Refining a minibinder against a putative viral oxygenase

A histidine in a loop stood out at this site on a putative oxygenase from Caudoviricetes, because the starting 63-residue minibinder reached it from three different strands. Nothing was measured in a laboratory: every structure was predicted, and every effect was judged from the modelled interface.

Target sequence: MTTQLVNNIPLIHTQRCHNVSSVDHTPLFVYHNFFSDDMCAALIAEAQQYLEPSRVGGPNNTTKIDRSVRSSSTAMLSEVSTAPCVLEAIKLIDLAYGHPHLNSNPLQFNQYQTGEEFKAHHDWHNPETQQARIELEGQRTWTFLMYLNEDFDGGTTVFPHLDIEIMPQRGMLVAWNNLNADGSVNIATEHASQPVVRGTKYMMTKWFKNKVL

Starting binder: EDLKEKYKNYEVQAIAKSQVLDEDGKIIDVTVFFLVNKDTQDYANLYFDEDGNLAIEKEGPYR

Here is the predicted structure of the unmutated complex.
Amino acid sequence: MTTQLVNNIPLIHTQRCHNVSSVDHTPLFVYHNFFSDDMCAALIAEAQQYLEPSRVGGPNNTTKIDRSVRSSSTAMLSEVSTAPCVLEAIKLIDLAYGHPHLNSNPLQFNQYQTGEEFKAHHDWHNPETQQARIELEGQRTWTFLMYLNEDFDGGTTVFPHLDIEIMPQRGMLVAWNNLNADGSVNIATEHASQPVVRGTKYMMTKWFKNKVL
Amino acid sequence: EDLKEKYKNYEVQAIAKSQVLDEDGKIIDVTVFFLVNKDTQDYANLYFDEDGNLAIEKEGPYR
Repeated sequence: MTTQLVNNIPLIHTQRCHNVSSVDHTPLFVYHNFFSDDMCAALIAEAQQYLEPSRVGGPNNTTKIDRSVRSSSTAMLSEVSTAPCVLEAIKLIDLAYGHPHLNSNPLQFNQYQTGEEFKAHHDWHNPETQQARIELEGQRTWTFLMYLNEDFDGGTTVFPHLDIEIMPQRGMLVAWNNLNADGSVNIATEHASQPVVRGTKYMMTKWFKNKVL
Repeated sequence: EDLKEKYKNYEVQAIAKSQVLDEDGKIIDVTVFFLVNKDTQDYANLYFDEDGNLAIEKEGPYR
């Protein structure tokens, strides 16, 4: 058995994009207009009714609310909605990734009101403290980050180890692999959602894993 | 000014700090602006030196 499943390259990689990273082994891909304006608007409208305070990792494979670290609101859209726009978004995301036999997290919708943020964090599971979760569900590989609007100030996504700031655009997809080529966690993928200065930011996250379903 | 008109239909996707070689082979620190034309999806990368002067300009589709 090869380790091909550890670093499954998304199928969308064959389309035009920017690689905005100059750091070896840590490309950061940006795709324009992944979602249409109408799709973005529909997703925003649908998700409002399901928003709850966002959570972060907690002890013993649990989650917790810690507004000093993450102050946004979240809806696990794929778990709570079967609206046509949500089903279409899931279909587009799955087609863009192209590995339907692998595990992933539910599609997560996030709202950041003025002043809200998500401090520096990583999407990979810590192999020293989360071994049971990795064995059960798989390690986090690719992250798709999808902006649904741009009519706000601040709220950029920053990768401090890469010296990169992503400027949100409605319908933009940002993709990166949380692992190095050898399957170890890539600390350079640490990132933050900067505080929103004015307006409200809407975005979604999809986390892919390397466990075969 | 001339850059503003040339790139008026472009949007900034990302801003990065990097190092590149200038025309003399000297390493310089730059700020890179990654632009996309929202109508055509043409890409442009603008590299500014520490003084804010345009040091490198790269255009064309990505493949």

That histidine was the target's H18. Nearby, the binder's first strand paired with a target strand through backbone hydrogen bonds, Q13 to M167, I15 to E165 and K17 to D163. Each step mutated the parent sequence, meaning the best design up to that point.

1. Q13D, I15S and Y43V were strongly disfavored by the calculation, and no reliable complex emerged. In the parent, Q13 had hydrogen-bonded to the target's H18 and rested on V30 and M172, I15 had covered M167, and Y43 had lain along target residues R16 to H18. Shortening all three side chains probably removed too much contact surface.

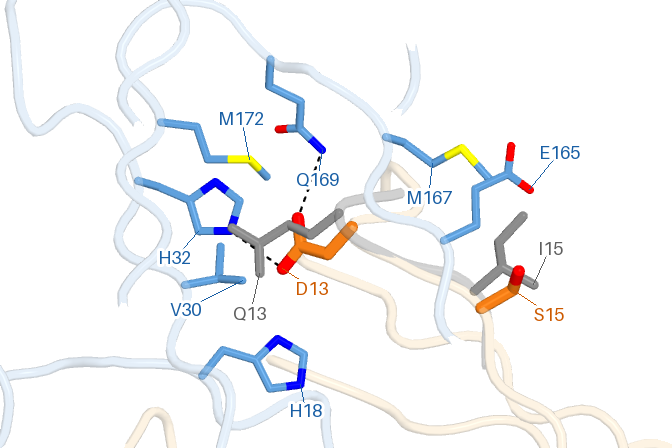
Q13D and I15S near target H18, V30, M167 and M172, with old side chains in gray, new ones in orange and target residues in blue. Only one of the repeated predictions is pictured each time, with dashes for its possible hydrogen bonds; only those that persist from model to model count as bonds in the text.

2. With I15F, F34L and Y43R, the modelled interface deteriorated sharply and the binder's placement became uncertain. Two aromatic rings beside the target's H18 were gone, while the β-branched isoleucine, well suited to a strand, gave way to a bulkier ring. Any of these could have been responsible.

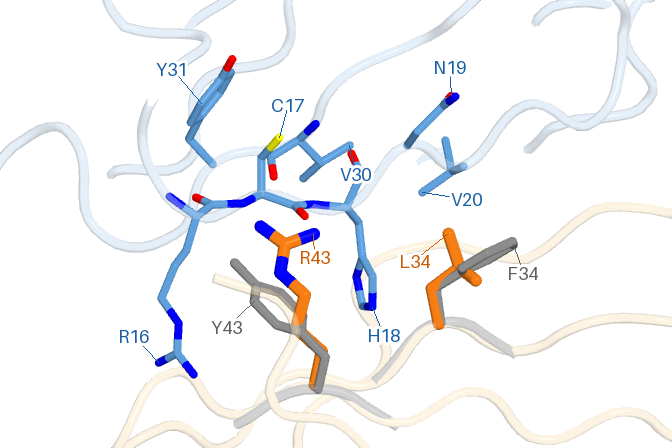
Y43R and F34L laid onto the parent's pose, near target R16, H18 and V20.

3. I15A with L35P made a far poorer predicted binder, again without a dependable pose. Alanine offered little to cover the target's M167. L35 had only grazed the target, but proline lacks a backbone NH and may have disrupted the binder's second strand.

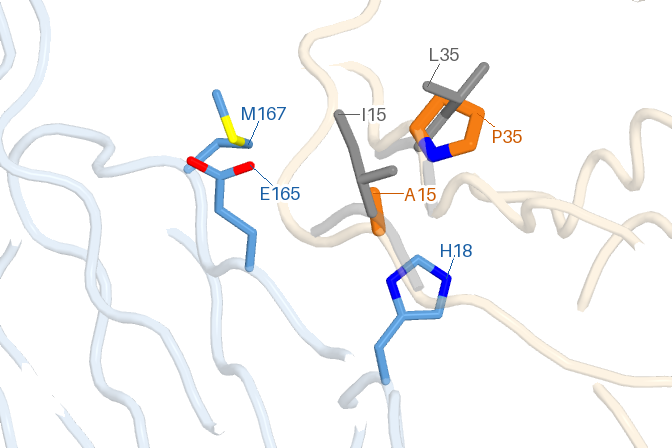
I15A and L35P laid onto the parent's pose, near target H18, E165 and M167.

4. The predicted effect of Q13F was positive. The ring gave up glutamine's hydrogen bond to the target's H18 but kept the backbone pairing, and it contacted H18, V20, V30, H32, Q169 and M172. Filling this largely nonpolar pocket apparently outweighed a few contacts lost elsewhere. This variant became the parent sequence.

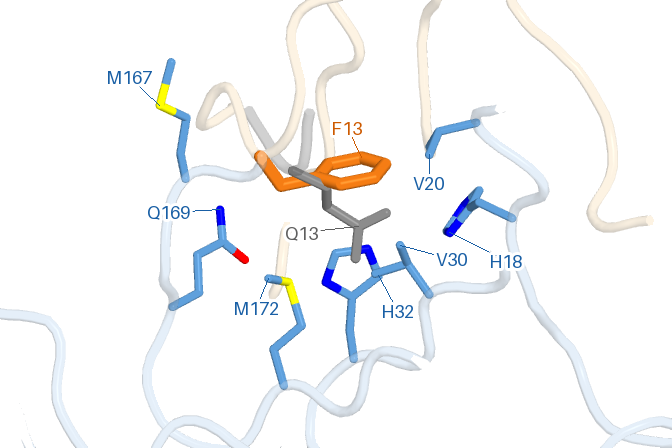
Q13F among target H18, V20, V30, H32 and M172.

5. K17L with V36P was heavily disfavored by the calculation, which found no convincing arrangement. K17 had bonded to the target's D163 through its backbone, as leucine also could. V36 had leaned on the target's H32, and a proline in that strand was the likelier culprit, though it was not tested alone.

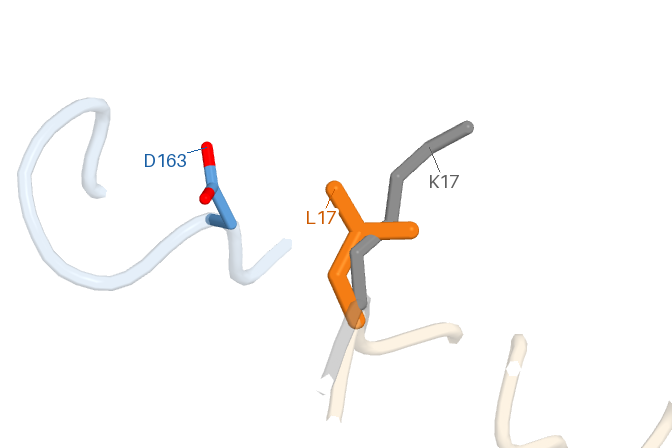
K17L laid onto the parent's pose, beside target D163.

6. E11D, S18L and F34A gave a poorer predicted binder. D11 no longer sat close to the like charge of the target's E150, but L18 lost serine's hydrogen bond to target S22, and A34 no longer reached target V20. Those losses plausibly outweighed any electrostatic relief.

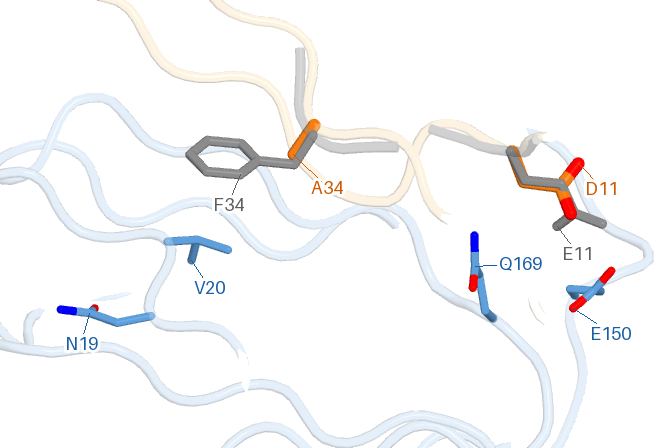
E11D and F34A with target V20, E150 and Q169.

7. K38P left the prediction essentially unchanged, so the parent was kept. In this binder loop, lysine had formed a salt bridge with the target's E150 and a backbone hydrogen bond to N33, whereas proline merely brushed N33. Both bonds appeared dispensable, and a loop often accommodates proline more easily than a strand does.

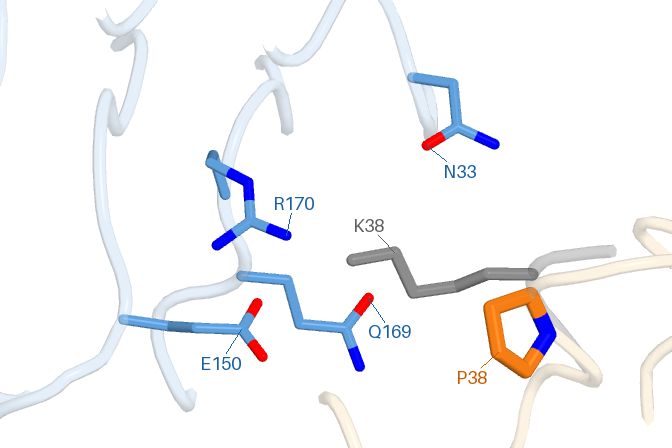
K38P near target N33 and E150.

8. For F13H, F34R and Y62S, the predicted effect was strongly negative, with no trustworthy pose. The mutations put a polar ring in the pocket, a charge beside the target's V20, and a small serine where tyrosine had met target R16 and H18. Together they probably removed too much hydrophobic contact.

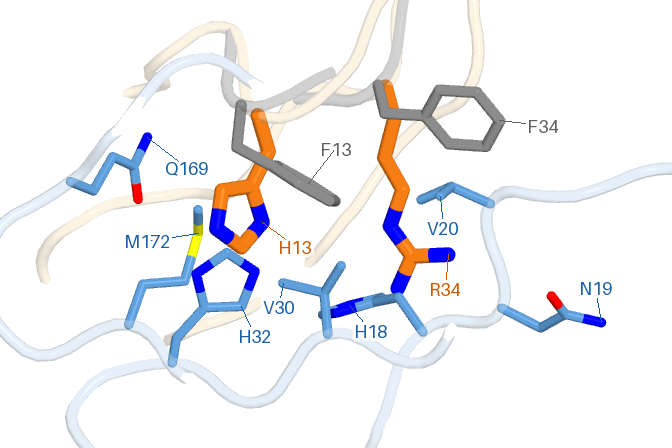
F13H and F34R laid onto the parent's pose, near target H18, V20, V30 and M172.

9. The modelled interface deteriorated severely with F13L, A14P and A16Y, and the binder could not be placed with confidence. All three fell in the strand that paired with the target. Leucine offered the pocket less surface, proline may have distorted the backbone, and tyrosine may have crowded the target's I164.

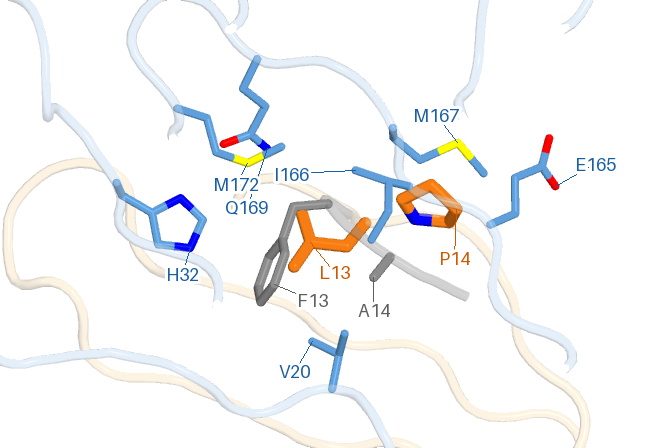
F13L and A14P laid onto the parent's pose, near target V20, I166, M167 and M172.

10. F13M, I15L and A16L produced a much poorer predicted binder. The backbone bonds at positions 13 and 15 survived, but M13 missed the target's V20, H32 and Q169, and L15 no longer covered M167. L16 gained contact with target I164, while the binder's S18 lost its hydrogen bond. Keeping the strand hydrophobic was seemingly not enough without the matching shapes.

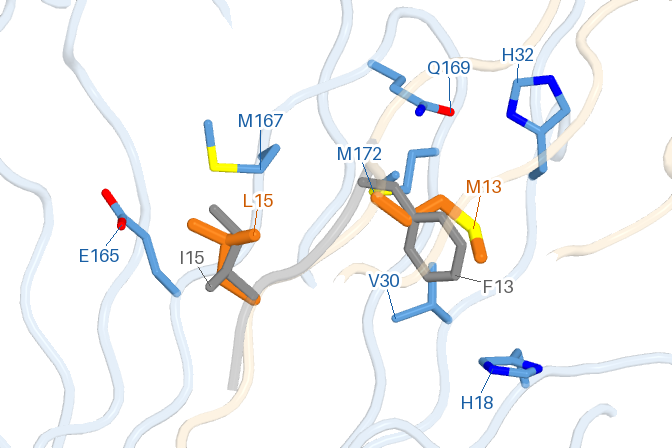
F13M and I15L near target V30, H32, M167 and M172.

11. F34W with Y62F was roughly neutral in the calculation and was not carried forward. W34 kept the contact with the target's V20 and added N19, while F62 lost tyrosine's contacts with R16 and H18. The changes may have cancelled, or neither may have mattered much.

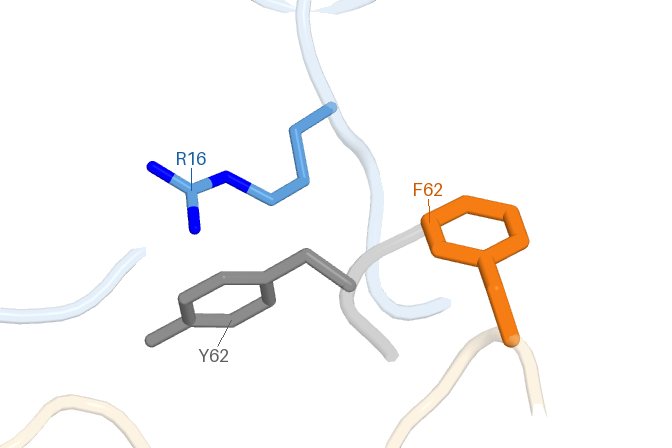
Y62F near target R16, with the parent binder laid onto the new pose.

12. V12L and A16M made no appreciable predicted difference, and the parent stayed. L12 now rested on the target's M167, and M16 reached S21, S22 and I164, where the smaller originals had made only glancing contacts. The added packing did not explain the flat result.

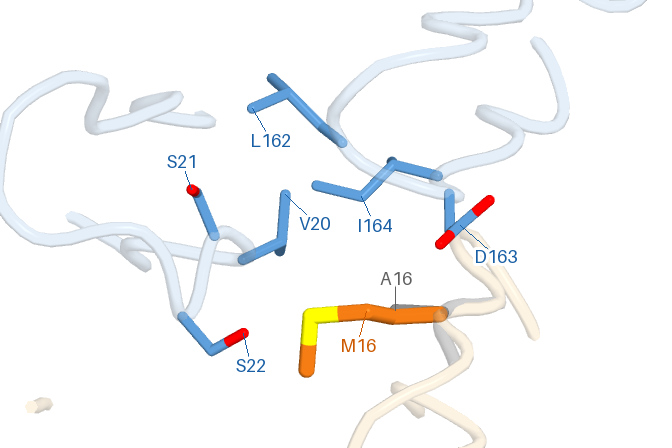
A16M near target S21, S22 and I164.

13. F13L on its own was disfavored by the calculation. Leucine retained the target's V30 and M172 and the backbone pairing, but lost H18, V20, H32 and Q169. This isolated mutation suggested that the pocket rewarded the breadth of a phenyl ring as well as its hydrophobicity.

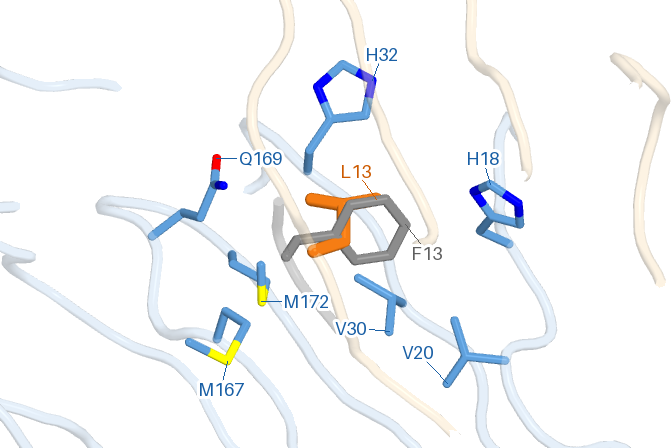
F13L among target H18, V20, V30, H32 and M172.

14. Y43H with G60L improved the modelled interface. Tyrosine had simply packed against the target's H18, whereas H43 packed against and hydrogen-bonded to both H18 and H32, as befits a compact ring able to donate and accept. L60 added a backbone hydrogen bond to target R16, so the credit could not be divided. Both mutations entered the parent sequence.

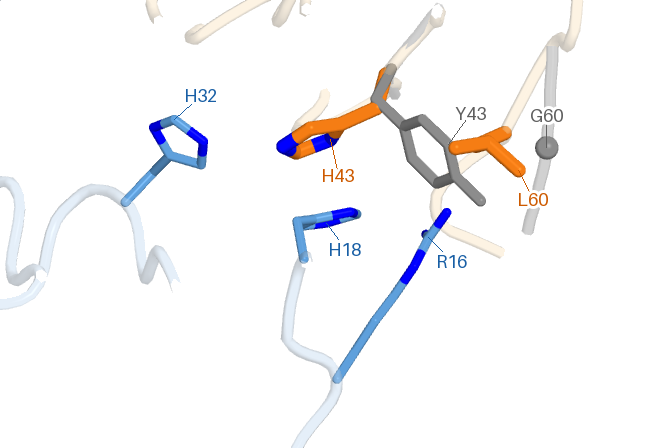
Y43H and G60L with target R16, H18 and H32.

15. The predicted effect of F13M with F34W was negative. M13 lost the target's V20, H32 and Q169, although W34 spread across H18, N19 and V20. Since tryptophan had appeared in a neutral variant in step 11, the less fully occupied pocket was the likelier cause.

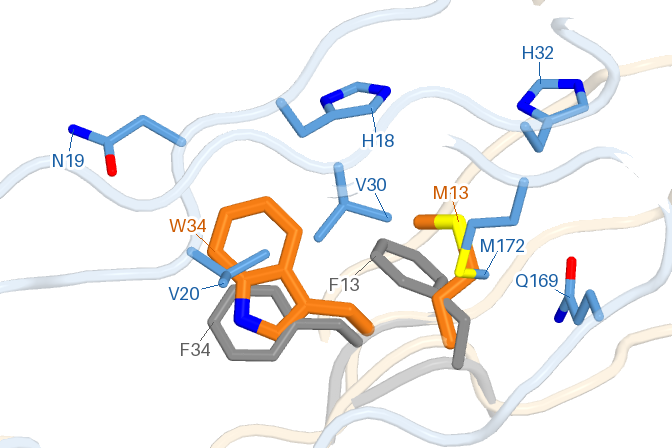
F13M and F34W near target H18, N19, V20, V30 and H32.

16. E1M, E11R and N37H yielded a better predicted binder and were all retained. E11 had faced the negative charge of the target's E150; R11 formed a salt bridge with it, as the binder's K38 lost its own, and also lay against Q169. Positions 1 and 37 made no lasting target contact before or after, which pointed to the charge reversal without proving it responsible.

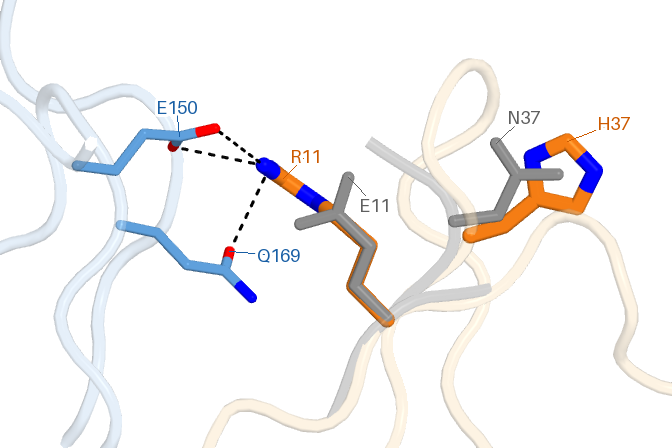
E11R and N37H, with target E150 and Q169.

The best design overall came from step 16 and carried E1M, E11R, Q13F, N37H, Y43H and G60L. It was a far better predicted binder than the start, with a confidently modelled interface.

Final binder: MDLKEKYKNYRVFAIAKSQVLDEDGKIIDVTVFFLVHKDTQDHANLYFDEDGNLAIEKELPYR

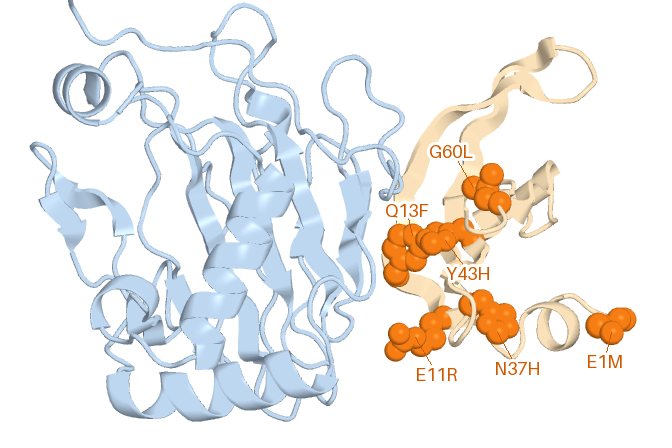
The final complex, with the target in pale blue, the binder in pale orange and side chains that differ from the start as orange spheres.

The predictions favored a binder that paired its backbone with the target's D163, E165 and M167 and filled the pocket of V20, V30, H32 and M172 with phenylalanine at position 13, the best-supported preference. Evidence from combined mutations also favored histidine at 43 between the target's H18 and H32, and arginine at 11 opposite E150. The favored designs kept isoleucine at 15 over target M167, serine at 18 bonded to S22, an aromatic ring at 34 on V20 and valine at 36 against H32. Smaller or polar residues at 13 and an acid facing E150 looked best avoided, as did strand prolines, which appeared only in strongly disfavored combinations.